An arginine ringed by binder aspartates marked one edge of the site on the target, a SpoVT-AbrB domain-containing protein from Bacillaceae. The binder was an 89-residue miniprotein. Every structure and binding effect described here was computed, not measured.

Target sequence: MYTKNYSVPVELNKAIDMIIECTVSTRFTVRIPKLIREILSISPGDLVNVGFSNNQEALLISKAIHDTIDNKIIVSKSNIITIPVELRRYLNIKRGDQFKIYNINNRIMVLMKKK

Starting binder: DDDDDLDLYVFFKTDGKRKERFLAHIDLDDDEDDSEDDLIRWYVKAALNEAKKQGATKFKYKVVDDPDLDWEEAEDEIDDSDWEDIDDE

The two are predicted to dock like this:
Amino acid sequence: MYTKNYSVPVELNKAIDMIIECTVSTRFTVRIPKLIREILSISPGDLVNVGFSNNQEALLISKAIHDTIDNKIIVSKSNIITIPVELRRYLNIKRGDQFKIYNINNRIMVLMKKK
Amino acid sequence: DDDDDLDLYVFFKTDGKRKERFLAHIDLDDDEDDSEDDLIRWYVKAALNEAKKQGATKFKYKVVDDPDLDWEEAEDEIDDSDWEDIDDE
């Protein structure tokens, strides 16, 4: 299930801590915080790409960051995105999990699971 | 409430191959004036706008209540004869 199209080459050492956390809902969704939506220019109805970091520890979300054929997510009217089942299982994401949010180059939202 | 929420899978075809898969969360409480069908249409329209730019010619969608249904399972439930043409309207 883990294709090269889901692994995104990123420089995690450039990630800026946004000092924001989000929580995975009972339906495996996360809400994109307002500050992040403003930085990435994300609005309801927009499409975002979802993938993994090379170290397989981070969920990566961006507005059309590369030409992939899979895993595009529509931002809901409430600014919510669904974590696809395949990615959720790969990263072992469970209901209620908390993530710290980082930003790379004002283009990529990085979700790091709190330990 | 979260029990009323749905997931929407949208599939697109280009040149006989499926190239794009879209997934949305639908909260039935997000718009008091919109029916479930109107919300589904809104999300499908958002997906179609992007898919048309990438050359898609046919689409299908599946609305699911099960948050554990994955892409392969959703795709397997869709009959190959049920693909709809994308209009340029």

That arginine was the target's Arg27. Nearby, the binder's second strand paired with the target strand from Lys72 to Ile74. Its first helix lay against target Gly45, Leu47 and Lys77, and an acidic loop reached target Arg88 and Arg89.

## Variant 1

The binder received phenylalanine in place of Leu23, a second-strand residue resting on target Ile73, Thr82 and Pro84. This variant was predicted to engage the target less strongly than the starting design. The ring missed Pro84, and binder His25 left target Ile80, suggesting a poorer fit.

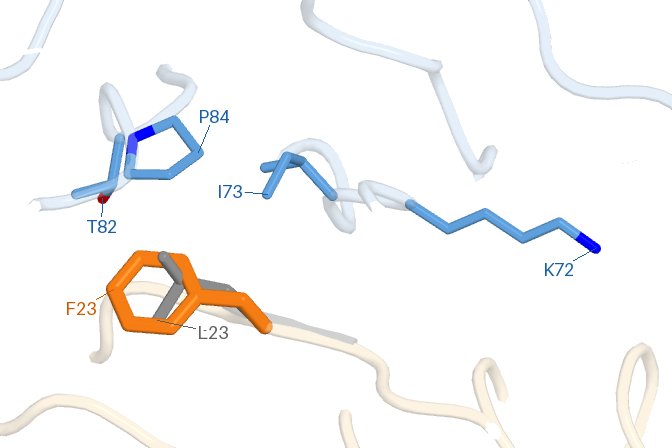
Phenylalanine (orange) in place of Leu23 (gray), with target Ile73, Thr82 and Pro84 (blue). In every panel, a dashed line is a polar contact in that particular model; some don't hold up in repeat predictions, and the text doesn't count them.

## Variant 2

Glutamate in place of Leu23 came with methionine in place of Lys19, which grazed target Ile69 and Asp70, and tyrosine in place of Ala46, against target Gly45. Predicted affinity was reduced. Tyr46 still met Gly45, and Glu23 kept the strand pairing. A charge beside target Ile73 may have been costly, though no replacement was isolated.

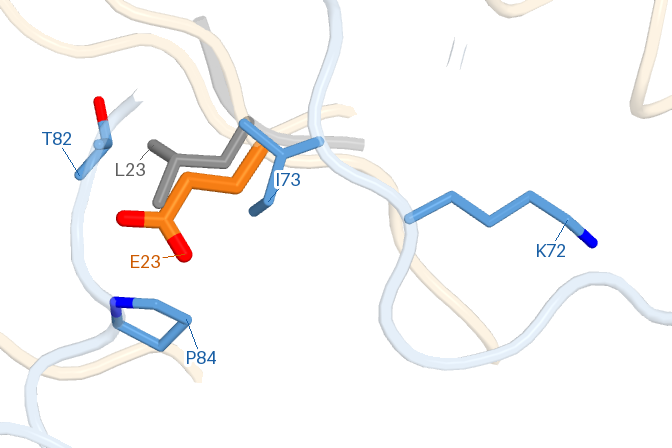
Glutamate in place of Leu23, with target Ile73, Thr82 and Pro84.

## Variant 3

This variant had lysine in place of Ala24, on target Ile74; glutamate in place of Asp30, hydrogen-bonded to target Ser78; and alanine in place of Tyr43, which touched target Ile74, Ser76 and Lys77. Modelled binding weakened. Ala43 made no lasting contact, and binder Asp31, Asp34 and Leu39 lost Lys77, although Glu30 reached it. Removing the ring plausibly contributed.

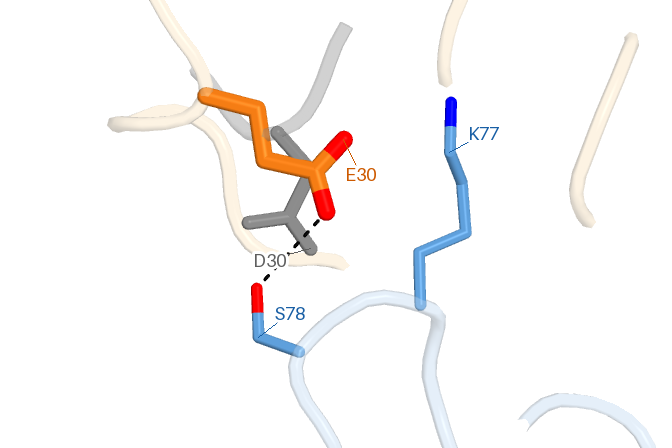
Glutamate in place of Asp30, with target Lys77 and Ser78.

## Variant 4

Tryptophan in place of Asp5, a loop residue against target Arg27, accompanied methionine in place of Leu23. The variant was predicted to bind less strongly than the best design so far. Met23 kept leucine's contacts, but Trp5 lost a backbone hydrogen bond to Arg27, and binder His25 left target Ile80. Either replacement could have been responsible.

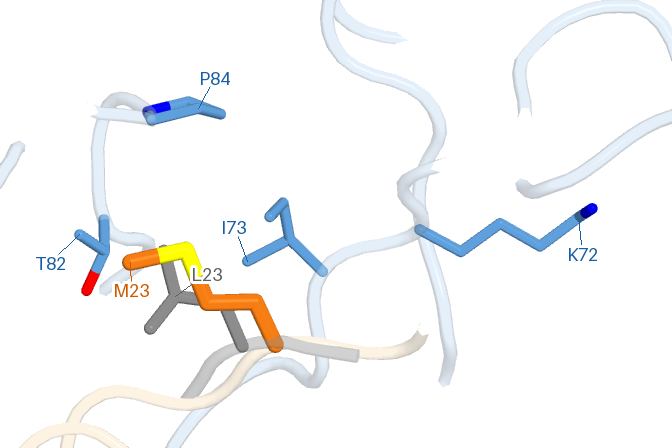
Methionine in place of Leu23, with target Ile73, Thr82 and Pro84.

## Variant 5

Leucine in place of Tyr9, outside the interface, came with proline in place of Glu50, on target Leu47. Computed affinity fell. Pro50 still touched Leu47, but binder Ala46 left target Gly45. Proline, lacking an amide hydrogen, may have distorted the first helix.

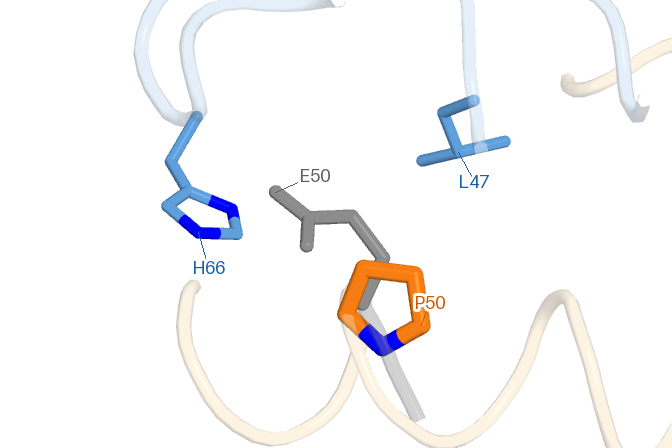
Proline in place of Glu50, with target Leu47 and His66.

## Variant 6

Tyrosine in place of Leu23 put a phenol where leucine had met target Ile73, Thr82 and Pro84. Predicted binding weakened. The losses seen with phenylalanine recurred, and binder Asp5 and Asp65 lost backbone hydrogen bonds to target Arg27. A ring again seemed an awkward shape here.

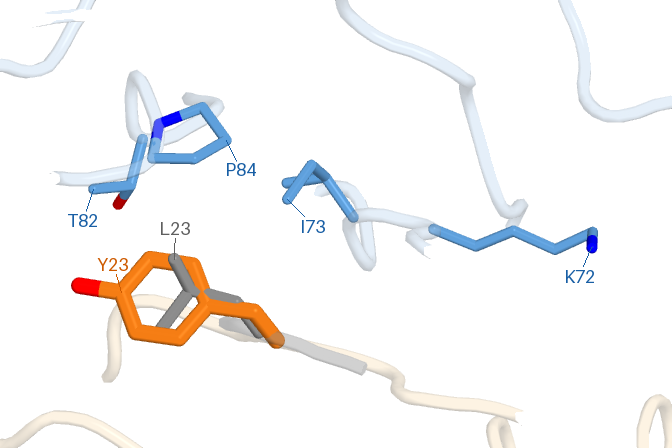
Tyrosine in place of Leu23, with target Ile73, Thr82 and Pro84.

## Variant 7

Glutamate stood in place of both Asp30 and Asp34, loop partners of target Ser78 and Lys77 respectively, and tyrosine in place of Glu50, on target Leu47. The variant was expected to engage about as strongly as the best design so far. Both acids kept their partners. Tyr50 also reached target Ala64 and Lys72, without evident benefit, and the starting design was retained.

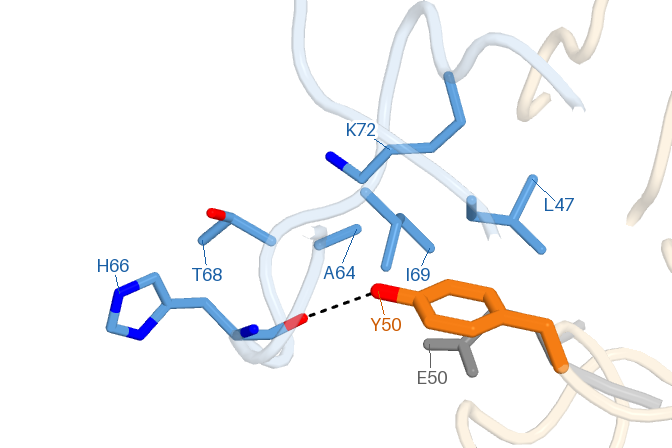
Tyrosine in place of Glu50, with target Leu47, Ala64 and Lys72.

## Variant 8

Asparagine in place of Asp7, salt-bridged to target Arg27, accompanied tyrosine in place of Trp42, a helix residue against target Pro44, Gly45 and Lys77. Predicted affinity improved, and both replacements were carried forward. Asn7 gave up the salt bridge, while Tyr42 hydrogen-bonded to the Pro44 backbone. That bond may have helped, but the replacements were not tested separately.

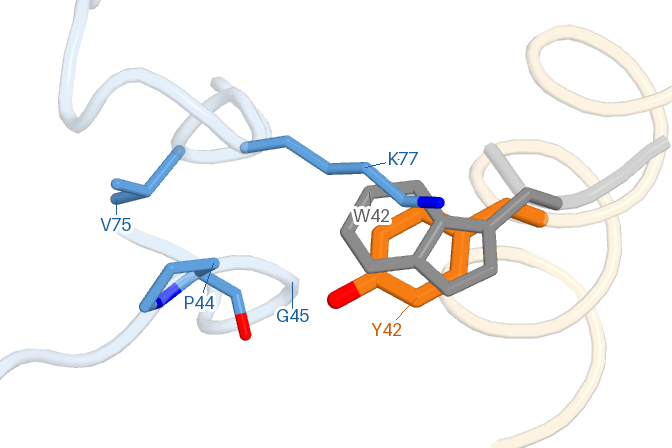
Tyrosine in place of Trp42, with target Pro44, Gly45 and Lys77.

## Variant 9

The acidic loop received glutamate in place of Asp65 and isoleucine in place of Asp68, salt-bridge partners of target Arg27 and Arg88 respectively. Modelled binding weakened sharply. No reliable pose emerged, so the cost of removing an acid among arginines remained a conjecture.

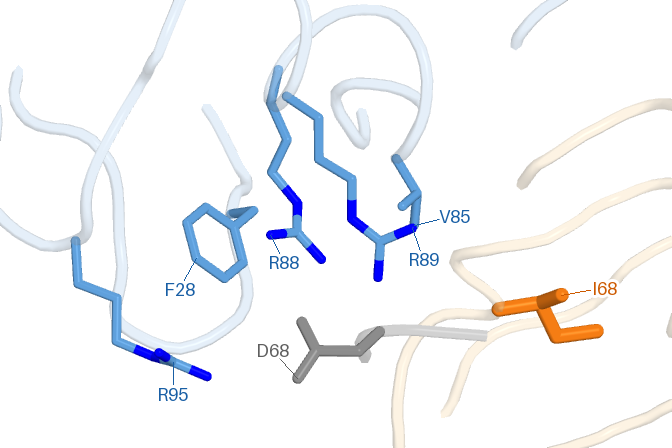
Isoleucine in place of Asp68, overlaid on the earlier pose, with target Arg88 and Arg89.

## Variant 10

Glycine in place of Leu23 removed the side chain lying on target Ile73 and Thr82. The variant was predicted to engage far less strongly than the best design so far. Gly23 kept its backbone hydrogen bonds, but its packing vanished and binder Phe22 left target Ile74. Strand pairing apparently needed hydrophobic support.

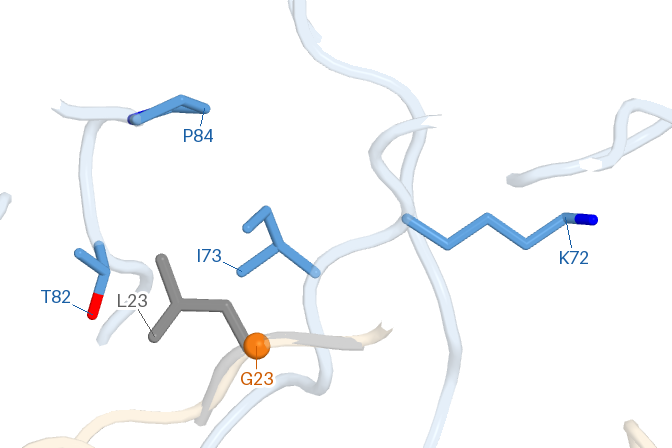
Glycine in place of Leu23, with target Ile73 and Thr82.

## Variant 11

The acidic loop took lysine in place of Pro67, which touched target Arg27 and Arg88. Computed affinity was reduced. Both contacts survived, but a positive charge now lay beside Arg27. Repulsion or a more flexible loop could explain the loss.

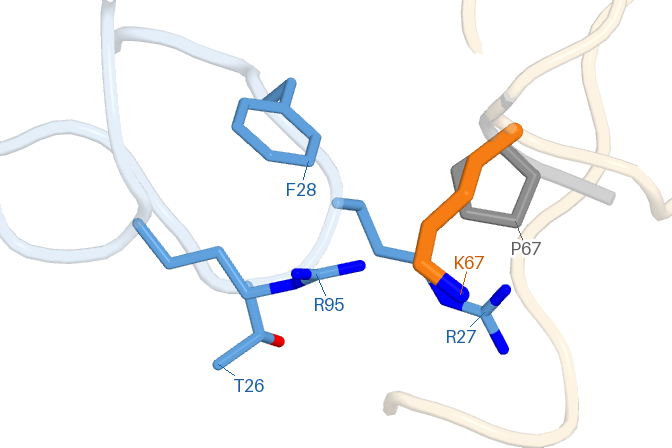
Lysine in place of Pro67, with target Arg27 and Phe28.

## Variant 12

Methionine in place of Leu69 altered a loop residue that only brushed target Val85. Predicted binding held steady, and the replacement was not kept. Methionine was equally peripheral, which probably explained the tolerance.

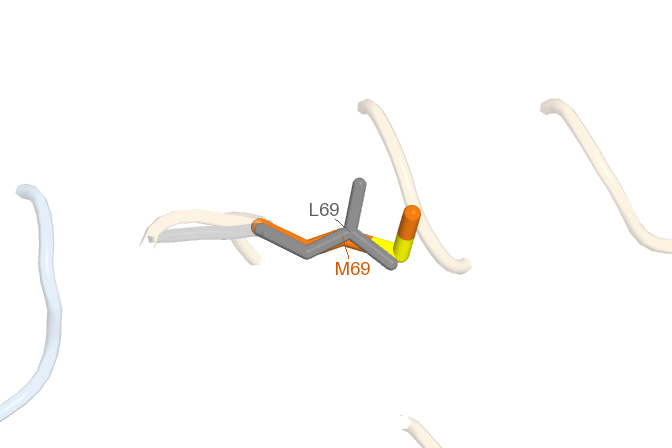
Methionine in place of Leu69, with no target residue close enough to show.

## Variant 13

Asparagine in place of Glu50, on target Leu47, came with glutamine in place of Glu72, which grazed target Tyr2. The variant was modelled as binding about as strongly as the best design so far, and was set aside. Asn50 added target His66 and Lys72 to no apparent advantage, while Gln72 stayed marginal.

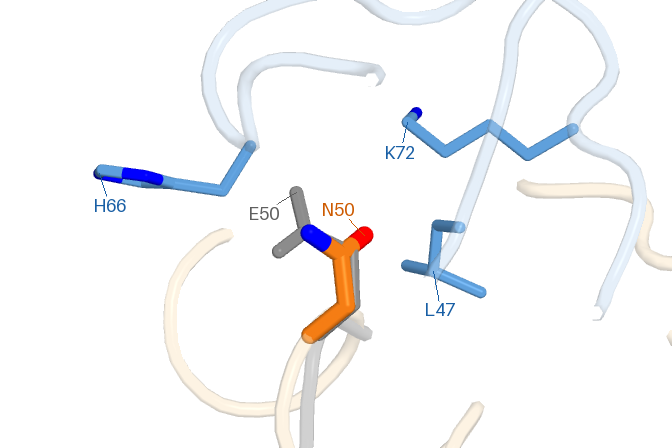
Asparagine in place of Glu50, with target Leu47, His66 and Lys72.

## Variant 14

Isoleucine stood in place of Arg18, salt-bridged to target Asp70; Phe22, on target Leu47, Lys72 and Ile74; and Ala46, on target Gly45. Predicted affinity was essentially unchanged, and nothing was kept. Ile22 preserved the ring's contacts and Ile46 gained Ile74, perhaps offsetting the loss of the salt bridge and of binder Tyr42's hydrogen bond.

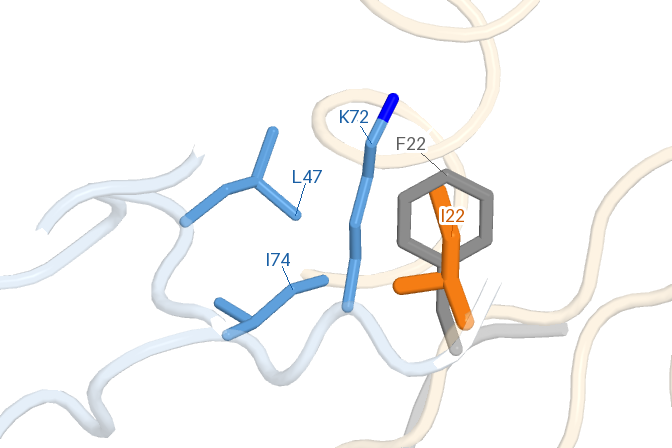
Isoleucine in place of Phe22, with target Leu47, Lys72 and Ile74.

## Variant 15

The second strand received leucine in place of Glu20, which by then only skimmed target Asp70 and Lys72. Modelled binding improved, and the replacement was kept. Leu20 settled against that aspartate, probably adding packing while removing an acid from beside another acid.

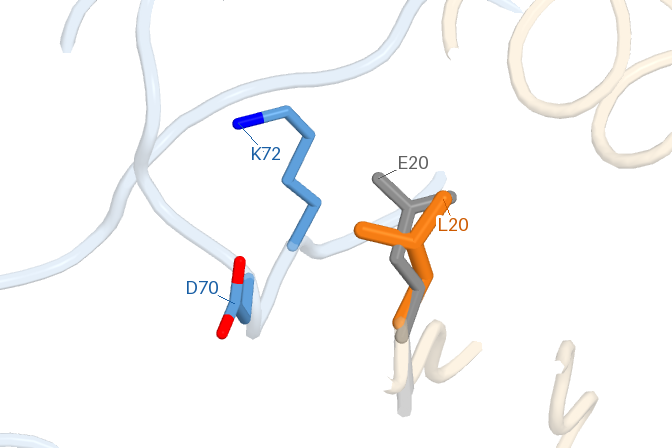
Leucine in place of Glu20, with target Asp70 and Lys72.

## Variant 16

Aspartate in place of Phe11, a first-strand residue outside the interface, accompanied phenylalanine in place of His25, on target Thr29 and Ile80. The variant was predicted to engage far less strongly than the best design so far. Phe25 kept those contacts and added target Arg27, which lost its salt bridge to binder Asp65. These shifts hardly explained so large a drop; Asp11 may have destabilized the fold.

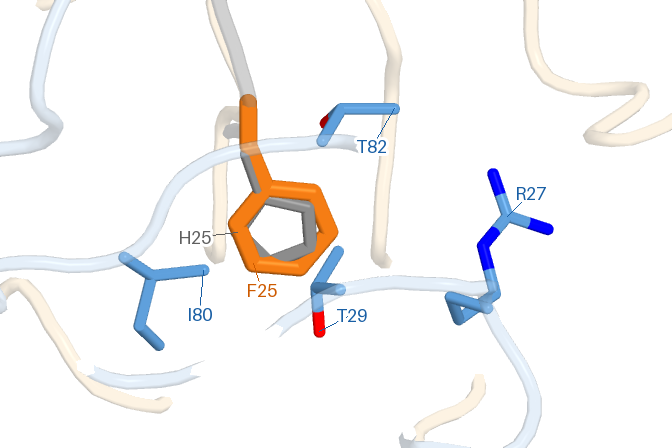
Phenylalanine in place of His25, with target Arg27, Thr29 and Ile80.

## Variant 17

This variant had histidine in place of Glu50, on target Leu47; glutamate in place of Asp68, salt-bridged to target Arg88; and valine in place of Leu69, near target Val85. Computed affinity was about the same, and none was kept. Glu68 bridged target Arg88 and Arg89, suggesting that either acid suited this position.

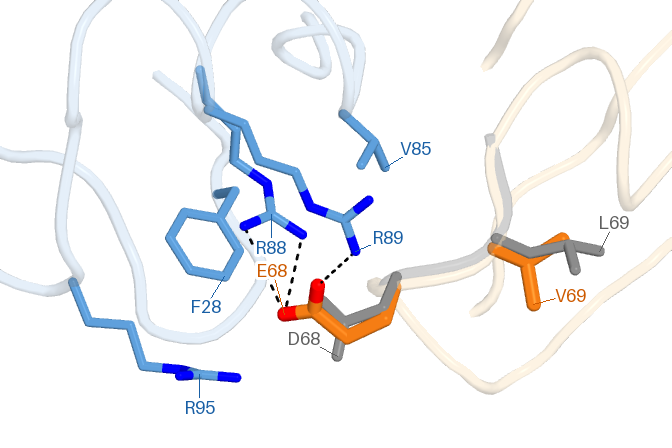
Glutamate in place of Asp68 and valine in place of Leu69, with target Val85, Arg88 and Arg89.

## Variant 18

Tyrosine in place of Leu23 returned, with leucine in place of binder Asp70, against target Val85 and Glu86. Predicted binding weakened greatly. Leu70 removed a close pairing of like charges, but binder Asp65 and Pro67 lost interactions with target Arg27. Tyrosine, unfavorable alone, probably contributed.

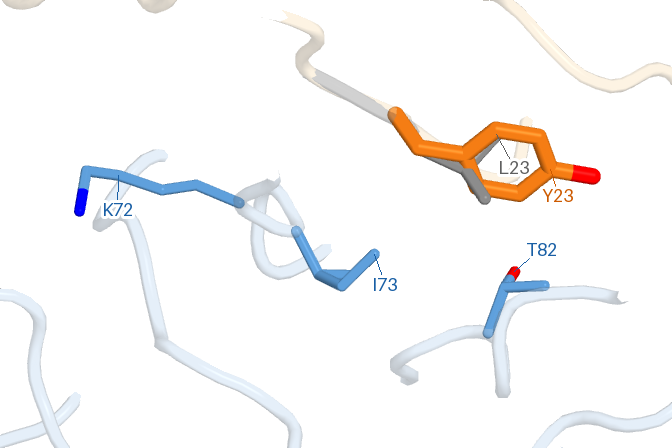
Tyrosine in place of Leu23, with target Lys72, Ile73 and Thr82.

## Variant 19

Isoleucine in place of Arg18, which touched target Thr68 and Asp70, came with arginine in place of Lys53 and asparagine in place of Asp66, neither previously in steady contact. The variant was predicted to engage more strongly than the best design so far, and all three were kept. Ile18 lost its contacts, Arg53 reached target His66, and Asn66 brushed target Arg27. Arginine's reach may have helped, but its share was not isolated.

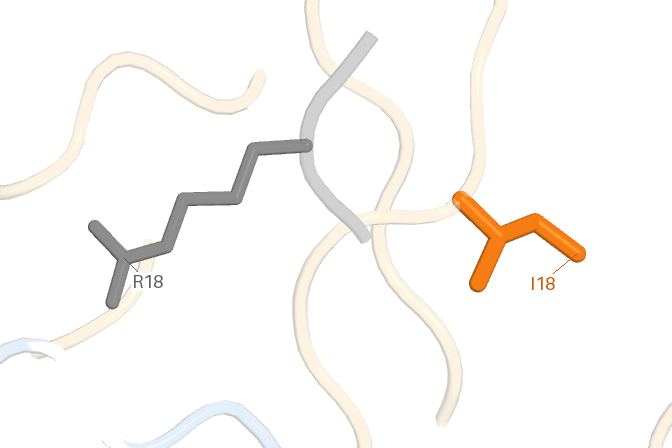
Isoleucine in place of Arg18, with the old binder overlaid on the new pose and no target residue close enough to show.

## What the predictions favored

Variant 19 was the best overall, with a confidently modelled interface and far better predicted binding than the start. It carried Asn7, Ile18, Leu20, Tyr42, Arg53 and Asn66.

Final binder: DDDDDLNLYVFFKTDGKIKLRFLAHIDLDDDEDDSEDDLIRYYVKAALNEAKRQGATKFKYKVVDNPDLDWEEAEDEIDDSDWEDIDDE

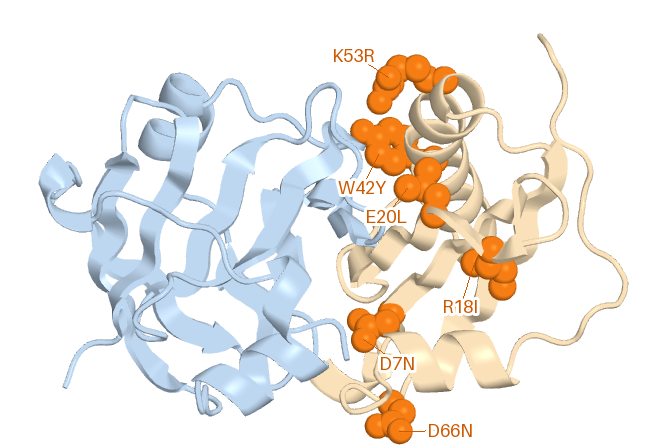
The final complex, with the target pale blue, the binder pale orange and replaced side chains as orange spheres.

The predictions favored a binder strand paired along target residues 70 to 74, with leucine at binder positions 20 and 23 and a hydrophobic side chain at 22. On the helix they favored tyrosines at 42 and 43, hydrogen-bonded to the target backbone, and perhaps arginine at 53, although this evidence came from combined replacements. The preferred loop offered the target's arginines Asp65, Pro67 and an acid at 68. Binder positions 50 and 69 were comparatively tolerant.

The predictions argued against glycine or an aromatic ring at binder position 23 and lysine at 67, beside target Arg27. Less certainly, they disfavored a charge at 11 or 23, proline within the helix, and a hydrophobic residue at 68.